The target is a transcriptional regulator from Actinomycetota; the sequence shown may be only one domain of it.

Target sequence: MFDTDQYWVQAAPFRALVARFLDLTGLPWPLIARHAGVPPAVVHRLLYGRDGRAPGRIPSDCARRLLAVDETQLVRLARDRYR

Starting nanobody, numbered sequentially from its first residue: QVQLQESGGGLVQAGGSLRLSCAASGNISNIVNTGWYRQAPGKERELVASILLIGFTDYADSVKGRFTISRDNAKNTVYLQMNSLKPEDTAVYYCAADELRSSRSRGGEDNGYDYWGQGTQVTVSS

Every structure here is modelled, and every verdict on binding comes from a predicted score of the interface, not from a measurement.

The first mutant carried S103M and N111Y, two mutations in CDR3, the long third loop of the nanobody. It was predicted to bind worse than the parent sequence, which was kept. In the parent, S103 and N111 each made only marginal contact with Y7 of the target. The mutant's complex was not modelled confidently enough to show what M103 and Y111 did instead. One possible reason is that two larger side chains were hard to fit where small ones had only grazed the surface.

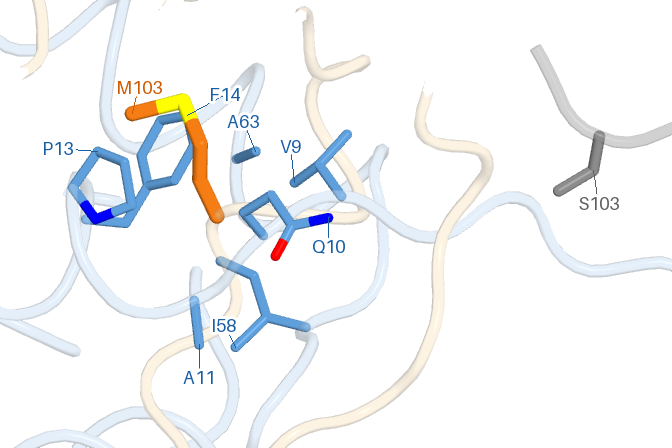
S103M, with the mutant laid onto the parent's pose, near target residues V9, Q10, P13 and F14; the old side chain is gray, the new one orange and the target's residues blue. Throughout, dashed lines are the polar contacts of just the one model drawn; only those that persist from model to model count as bonds in the text.

The next mutant combined F56A in CDR2 with R101I in CDR3. The pair was expected to reduce affinity, and the parent sequence stayed in place. F56 had lain against A16, L17 and R20 of the target, while R101 had rested on the target's Y7. No reliable pose was obtained for A56 or I101. Alanine is much smaller than phenylalanine, so lost hydrophobic contact at position 56 may have contributed, though R101I could also be responsible.

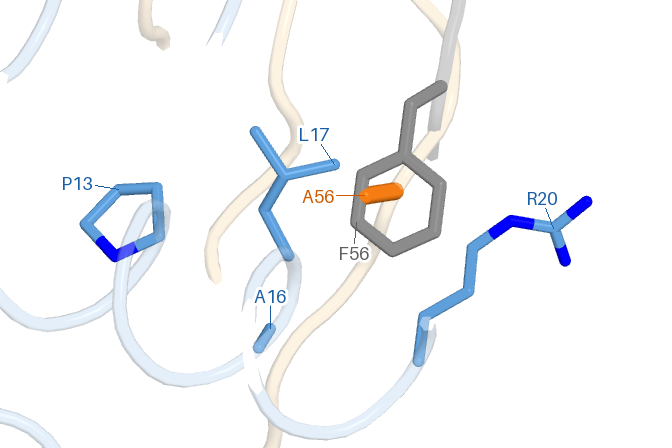
F56A, near target residues P13, A16, L17 and R20.

D98H and N111F, both in CDR3, were then tried together. The modelled interface deteriorated, and the parent sequence was retained. The side chain of D98 had hydrogen-bonded to the backbone of the target's Q10 and packed against V9 and Q10; N111 had only grazed Y7. The new contacts could not be read with confidence. Replacing the acid at position 98 may have cost that hydrogen bond, but N111F was changed at the same time.

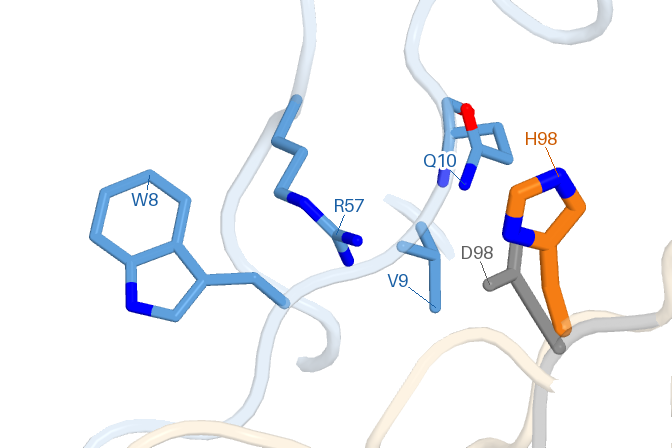
D98H, with the mutant laid onto the parent's pose, near target residues W8, V9, Q10 and R57.

Another CDR3 pair followed: L100F and N111S. Predicted affinity was essentially unchanged, so the parent sequence was not replaced. L100 had packed on S60 and R64 of the target. F100 packed on R64 and L67, and its backbone hydrogen-bonded to S60, while S111 had no lasting contact. The nanobody also shifted: its R106 gained a salt bridge with the target's D5, but V32 lost its contact with L67 and S50 its contact with P13. These gains and losses may roughly have cancelled.

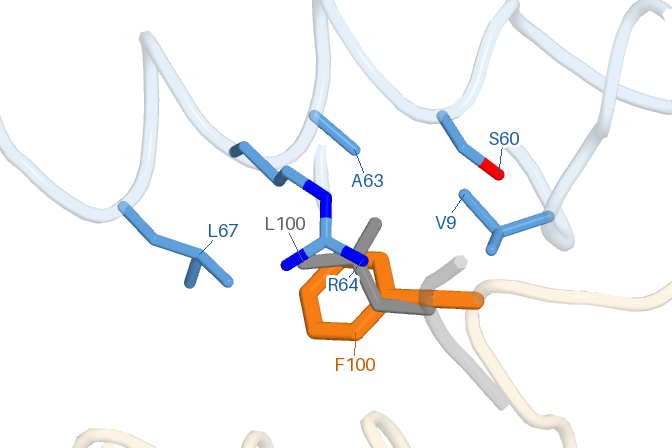
L100F, near target residues S60, A63, R64 and L67.

The following mutant joined D98F to R104M. It was predicted to bind worse, and the parent sequence was kept. D98 had been hydrogen-bonded to the backbone of the target's Q10, and R104 had packed on Y7. The model gave no trustworthy view of F98 or M104. Phenylalanine has no polar group in its side chain with which to replace the aspartate's hydrogen bond, which may be part of the explanation; the share due to R104M is unknown.

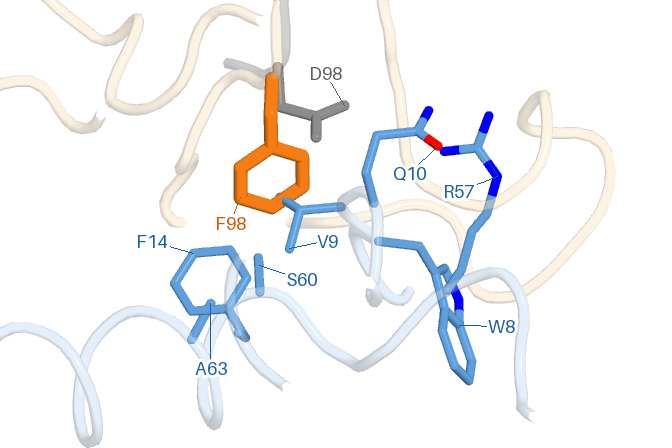
D98F, with the mutant laid onto the parent's pose, near target residues W8, V9, Q10 and R57.

R101Y and S103K came next, again in CDR3. Together they were computed to be highly favorable, a large predicted gain, and this mutant became the new parent sequence. R101 had only packed on the target's Y7. Y101 kept that contact, added S60, and hydrogen-bonded to D61 and R64. K103 still made only slight contact, now with Q6 and Y7. The nanobody also moved, so that N33 packed on P13 and the backbone of G112 hydrogen-bonded to Q10, while V32 and S50 lost their contacts with L67 and P13. Tyrosine offers both an aromatic ring and a polar hydroxyl, which may suit this mixed surface, but the pair was not tested apart.

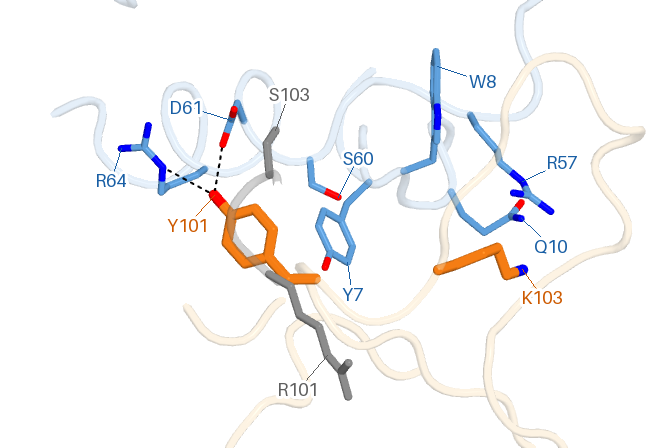
R101Y and S103K, near target residues Y7, S60, D61 and R64.

From this new parent, R104L was paired with D110E. The result was a large predicted loss, and neither mutation was carried forward. R104 had made slight contact with Q6, W8 and R57 of the target, whereas D110 had packed on R57 and formed a salt bridge with it. The new pose was too uncertain to interpret. Glutamate keeps the negative charge but is longer, so the fit around R57 may have suffered; the loss of the arginine is an equally open explanation.

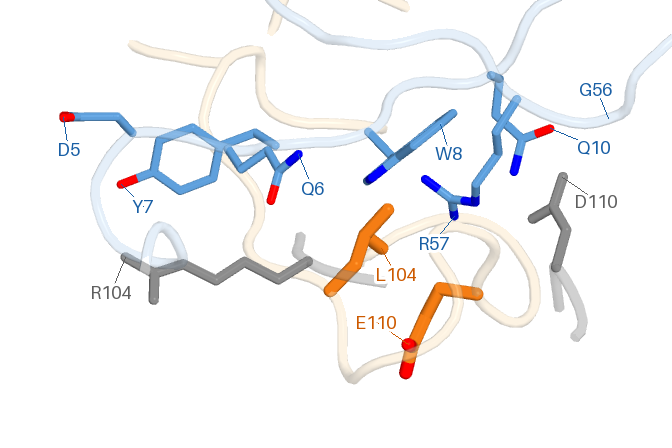
R104L and D110E, near target residues Q6, W8, G56 and R57.

N33Q in CDR1 and D98Q in CDR3 were introduced together. This mutant was predicted to bind much worse, and the parent sequence remained. N33 had packed on the target's P13, and the side chain of D98 had hydrogen-bonded to the backbone of Q10. Neither glutamine could be placed reliably. Both are longer than the residues they replaced, and at position 98 the negative charge was lost too, so the cause cannot be pinned to one feature or one site.

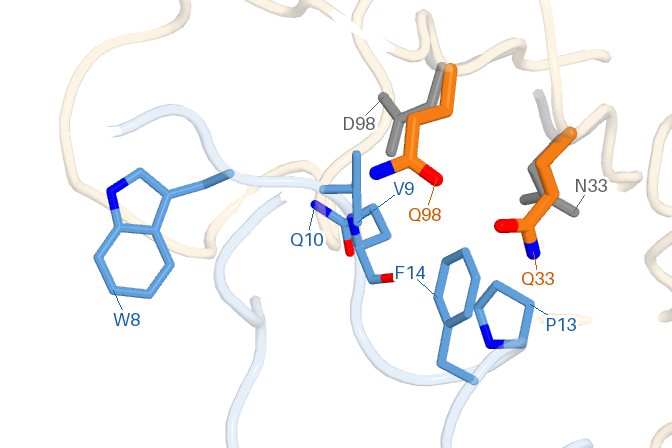
D98Q and N33Q, with the mutant laid onto the parent's pose, near target residues W8, V9, Q10 and P13.

I54N in CDR2 was then combined with G108E in CDR3. The modelled interface improved, and the mutant became the parent sequence. I54 had packed on L17 and L67 of the target; N54 kept only L67. G108 had made no lasting contact, but E108 packed on W8 and P55, formed a salt bridge with R45, and joined G56 and R57 through backbone hydrogen bonds. Nearby, S105 gained a hydrogen bond to R57, and D114 a salt bridge with it. A negative charge beside the target's arginines is a plausible source of the gain, although I54N was not isolated.

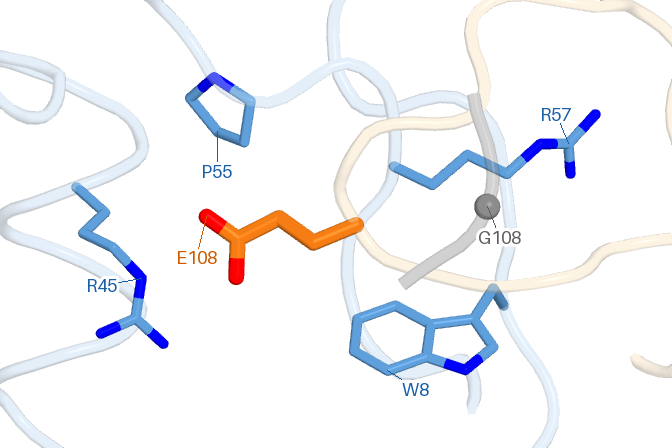
G108E, with the old nanobody laid onto the new pose, near target residues W8, R45, P55 and R57.

Two further CDR3 mutations, S102P and Y113I, were made on that parent. The combination was expected to enhance affinity, and it was adopted as the parent sequence. S102 had just touched the target's Y7, whereas P102 packed on W8. At position 113, isoleucine packed on Q10 as tyrosine had. There were losses as well: D98 gave up its hydrogen bond to the backbone of Q10 and a salt bridge with R57, and L100 no longer packed on S60. The nonpolar contact between P102 and the tryptophan may have outweighed them.

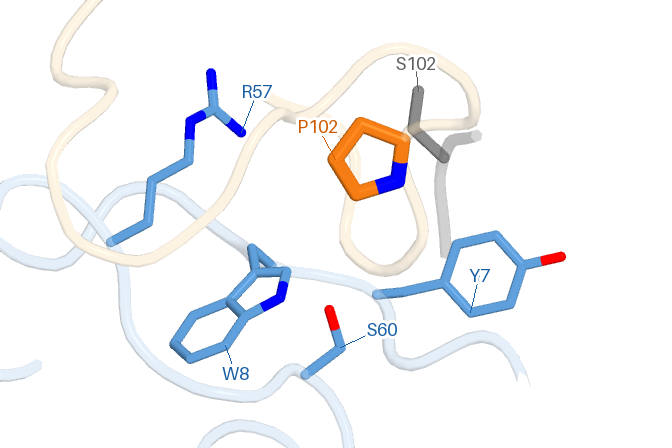
S102P, near target residues Y7, W8, R57 and S60.

N33E and D114P formed the next mutant. It suffered a large predicted loss and was set aside. E33 still packed on the target's P13, as N33 had. D114, however, had formed a salt bridge with R57, and P114 only brushed against that residue. D110 also lost its salt bridge with R57, and the backbone of N111 its hydrogen bond to Q10. Proline carries no charge, so it could not replace the aspartate's salt bridge, a likely though unproven part of the decline.

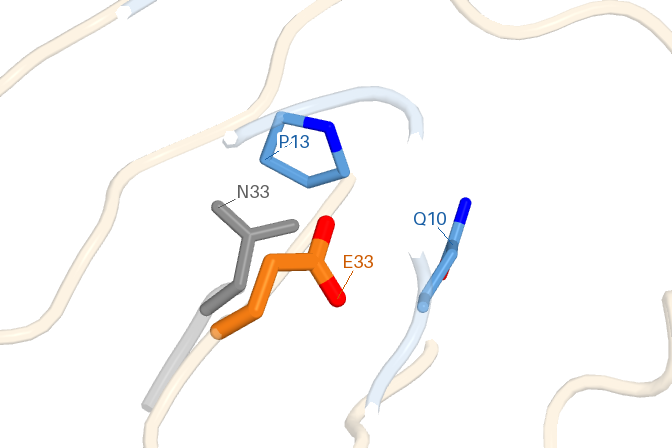
N33E, near target residues Q10 and P13.

L100T and D110L were tested together in CDR3. They were computed to be strongly unfavorable, and the parent sequence stood. The backbone of L100 had hydrogen-bonded to the target's S60; T100 packed on S60 instead. D110 had held R57 through a salt bridge, packing and a backbone hydrogen bond, but L110 had no lasting contact. The nanobody shifted as well, and Y101 lost its contacts with Y7 and S60 and its hydrogen bond to D61, although P102 gained contact with Y7. Leucine cannot pair with an arginine's charge, which may have helped to unsettle the loop.

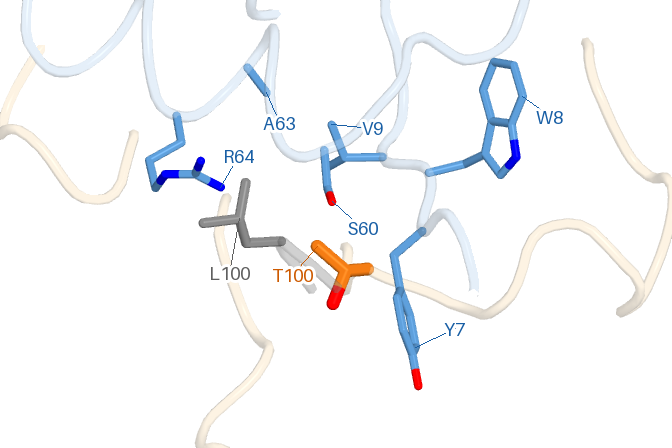
L100T, near target residues Y7, W8, S60 and R64.

E99Y was next joined to D110Y. Predicted affinity fell sharply, and the parent sequence was unchanged. E99 had made only slight contact with V9 of the target, while D110 had its several bonds to R57. The model did not settle on a dependable pose for either tyrosine. Loss of the negative charge at position 110 is a reasonable suspect, but E99Y cannot be excluded.

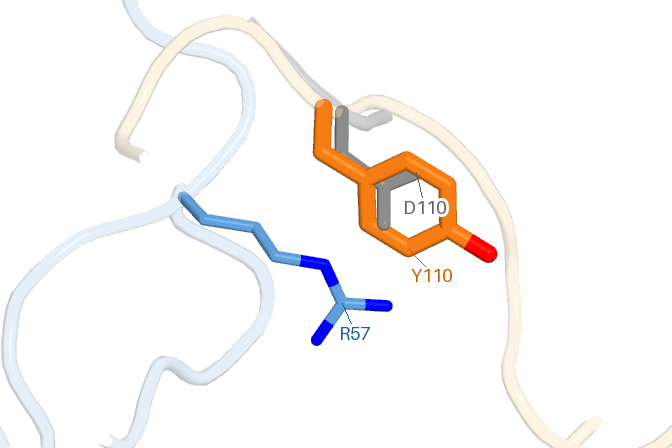
D110Y, near target residue R57.

The following mutant carried N33L in CDR1 and P102F in CDR3. It was predicted to bind far worse and was not kept. L33 packed on both Q10 and P13 of the target, more than N33 had reached. P102, by contrast, had packed on W8, and F102 only skimmed Y7. S105 also lost its packing on W8 and its hydrogen bond to that residue's backbone. L100 and R104 picked up new contacts, with S60, D5 and Q6. The bulk of phenylalanine may have displaced the loop from the tryptophan.

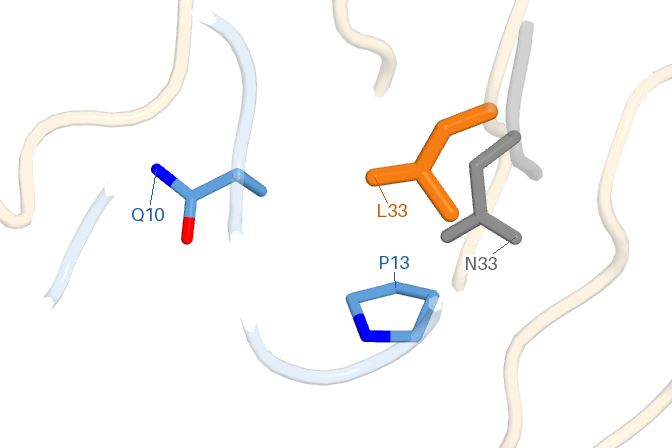
N33L, near target residues Q10 and P13.

N54T in CDR2 and D98E in CDR3 made up another pair. The outcome was a large predicted loss, so the parent sequence remained. T54 packed on the target's L67 just as N54 had. E98 even appeared to gain, packing on V9 as well as Q10 and hydrogen-bonding to the backbone of Q10. The contacts do not explain this result.

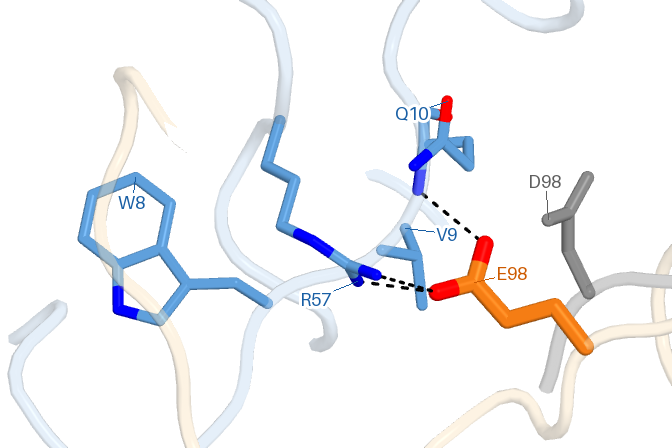
D98E, near target residues W8, V9, Q10 and R57.

E108W and N111Y were then combined. The modelled interface was about as good as before, and the parent sequence was retained. W108 lost the salt bridge with the target's R45 but kept the backbone hydrogen bonds with G56 and R57, and it packed on W8, V42, R45, P55, I58 and P59. Y111 exchanged N111's backbone hydrogen bond to Q10 for contacts with A54, P55 and G56, including a hydrogen bond to the backbone of A54. E109 took up a salt bridge with R45. Broad aromatic contact may have compensated for the lost charge.

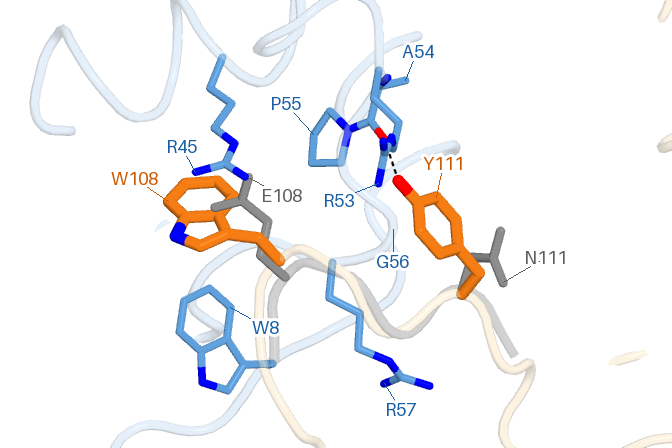
E108W and N111Y, near target residues W8, R45, P55 and R57.

The best design overall was therefore the mutant completed by S102P and Y113I, which also carries R101Y, S103K, I54N and G108E. It is predicted to bind far better than the starting nanobody.

Final nanobody: QVQLQESGGGLVQAGGSLRLSCAASGNISNIVNTGWYRQAPGKERELVASILLNGFTDYADSVKGRFTISRDNAKNTVYLQMNSLKPEDTAVYYCAADELYPKRSRGEEDNGIDYWGQGTQVTVSS

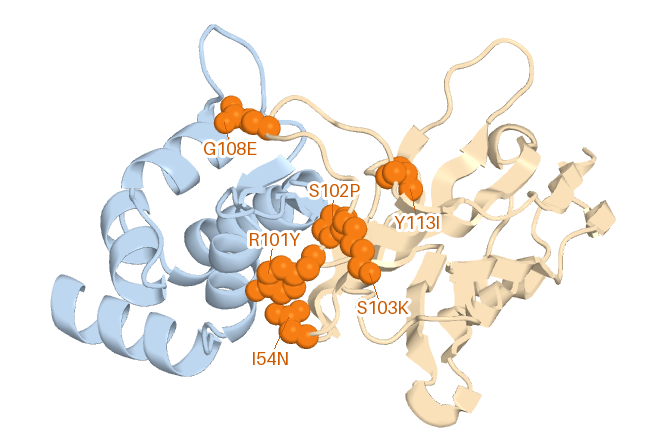
The whole final complex, with the target pale blue, the nanobody pale orange, and the side chains that differ from the start shown as orange spheres.

The predictions favor a binder that meets this target with two kinds of surface. In CDR2, L52 and F56 supply hydrophobic contact with P13, F14, A16, L17 and L67 of the target. L52 was never varied, and F56A failed only alongside another mutation, so both are sensible to keep rather than proven essential.

In CDR3, the predictions favor acids facing the target's arginines. D110 and D114 pair with R57, and E108 with R45. Glutamate, leucine and tyrosine at position 110 all accompanied large losses, so aspartate looks the safest choice there, though each had a partner mutation. Position 108 seems more accommodating: glutamate came with a gain, and tryptophan, together with N111Y, held level.

Y101 combines aromatic packing with hydrogen bonds around Y7, S60, D61 and R64, and a compact proline at position 102 suits W8. Both arrived in favorable pairs, so their individual shares are unknown. N33 and D98 are best left alone, since all three replacements tried at the first and all four at the second accompanied losses, even where contacts survived. What to avoid, on this evidence, is removing the acids near R57, putting bulk at position 102, or judging a mutation by its number of contacts alone.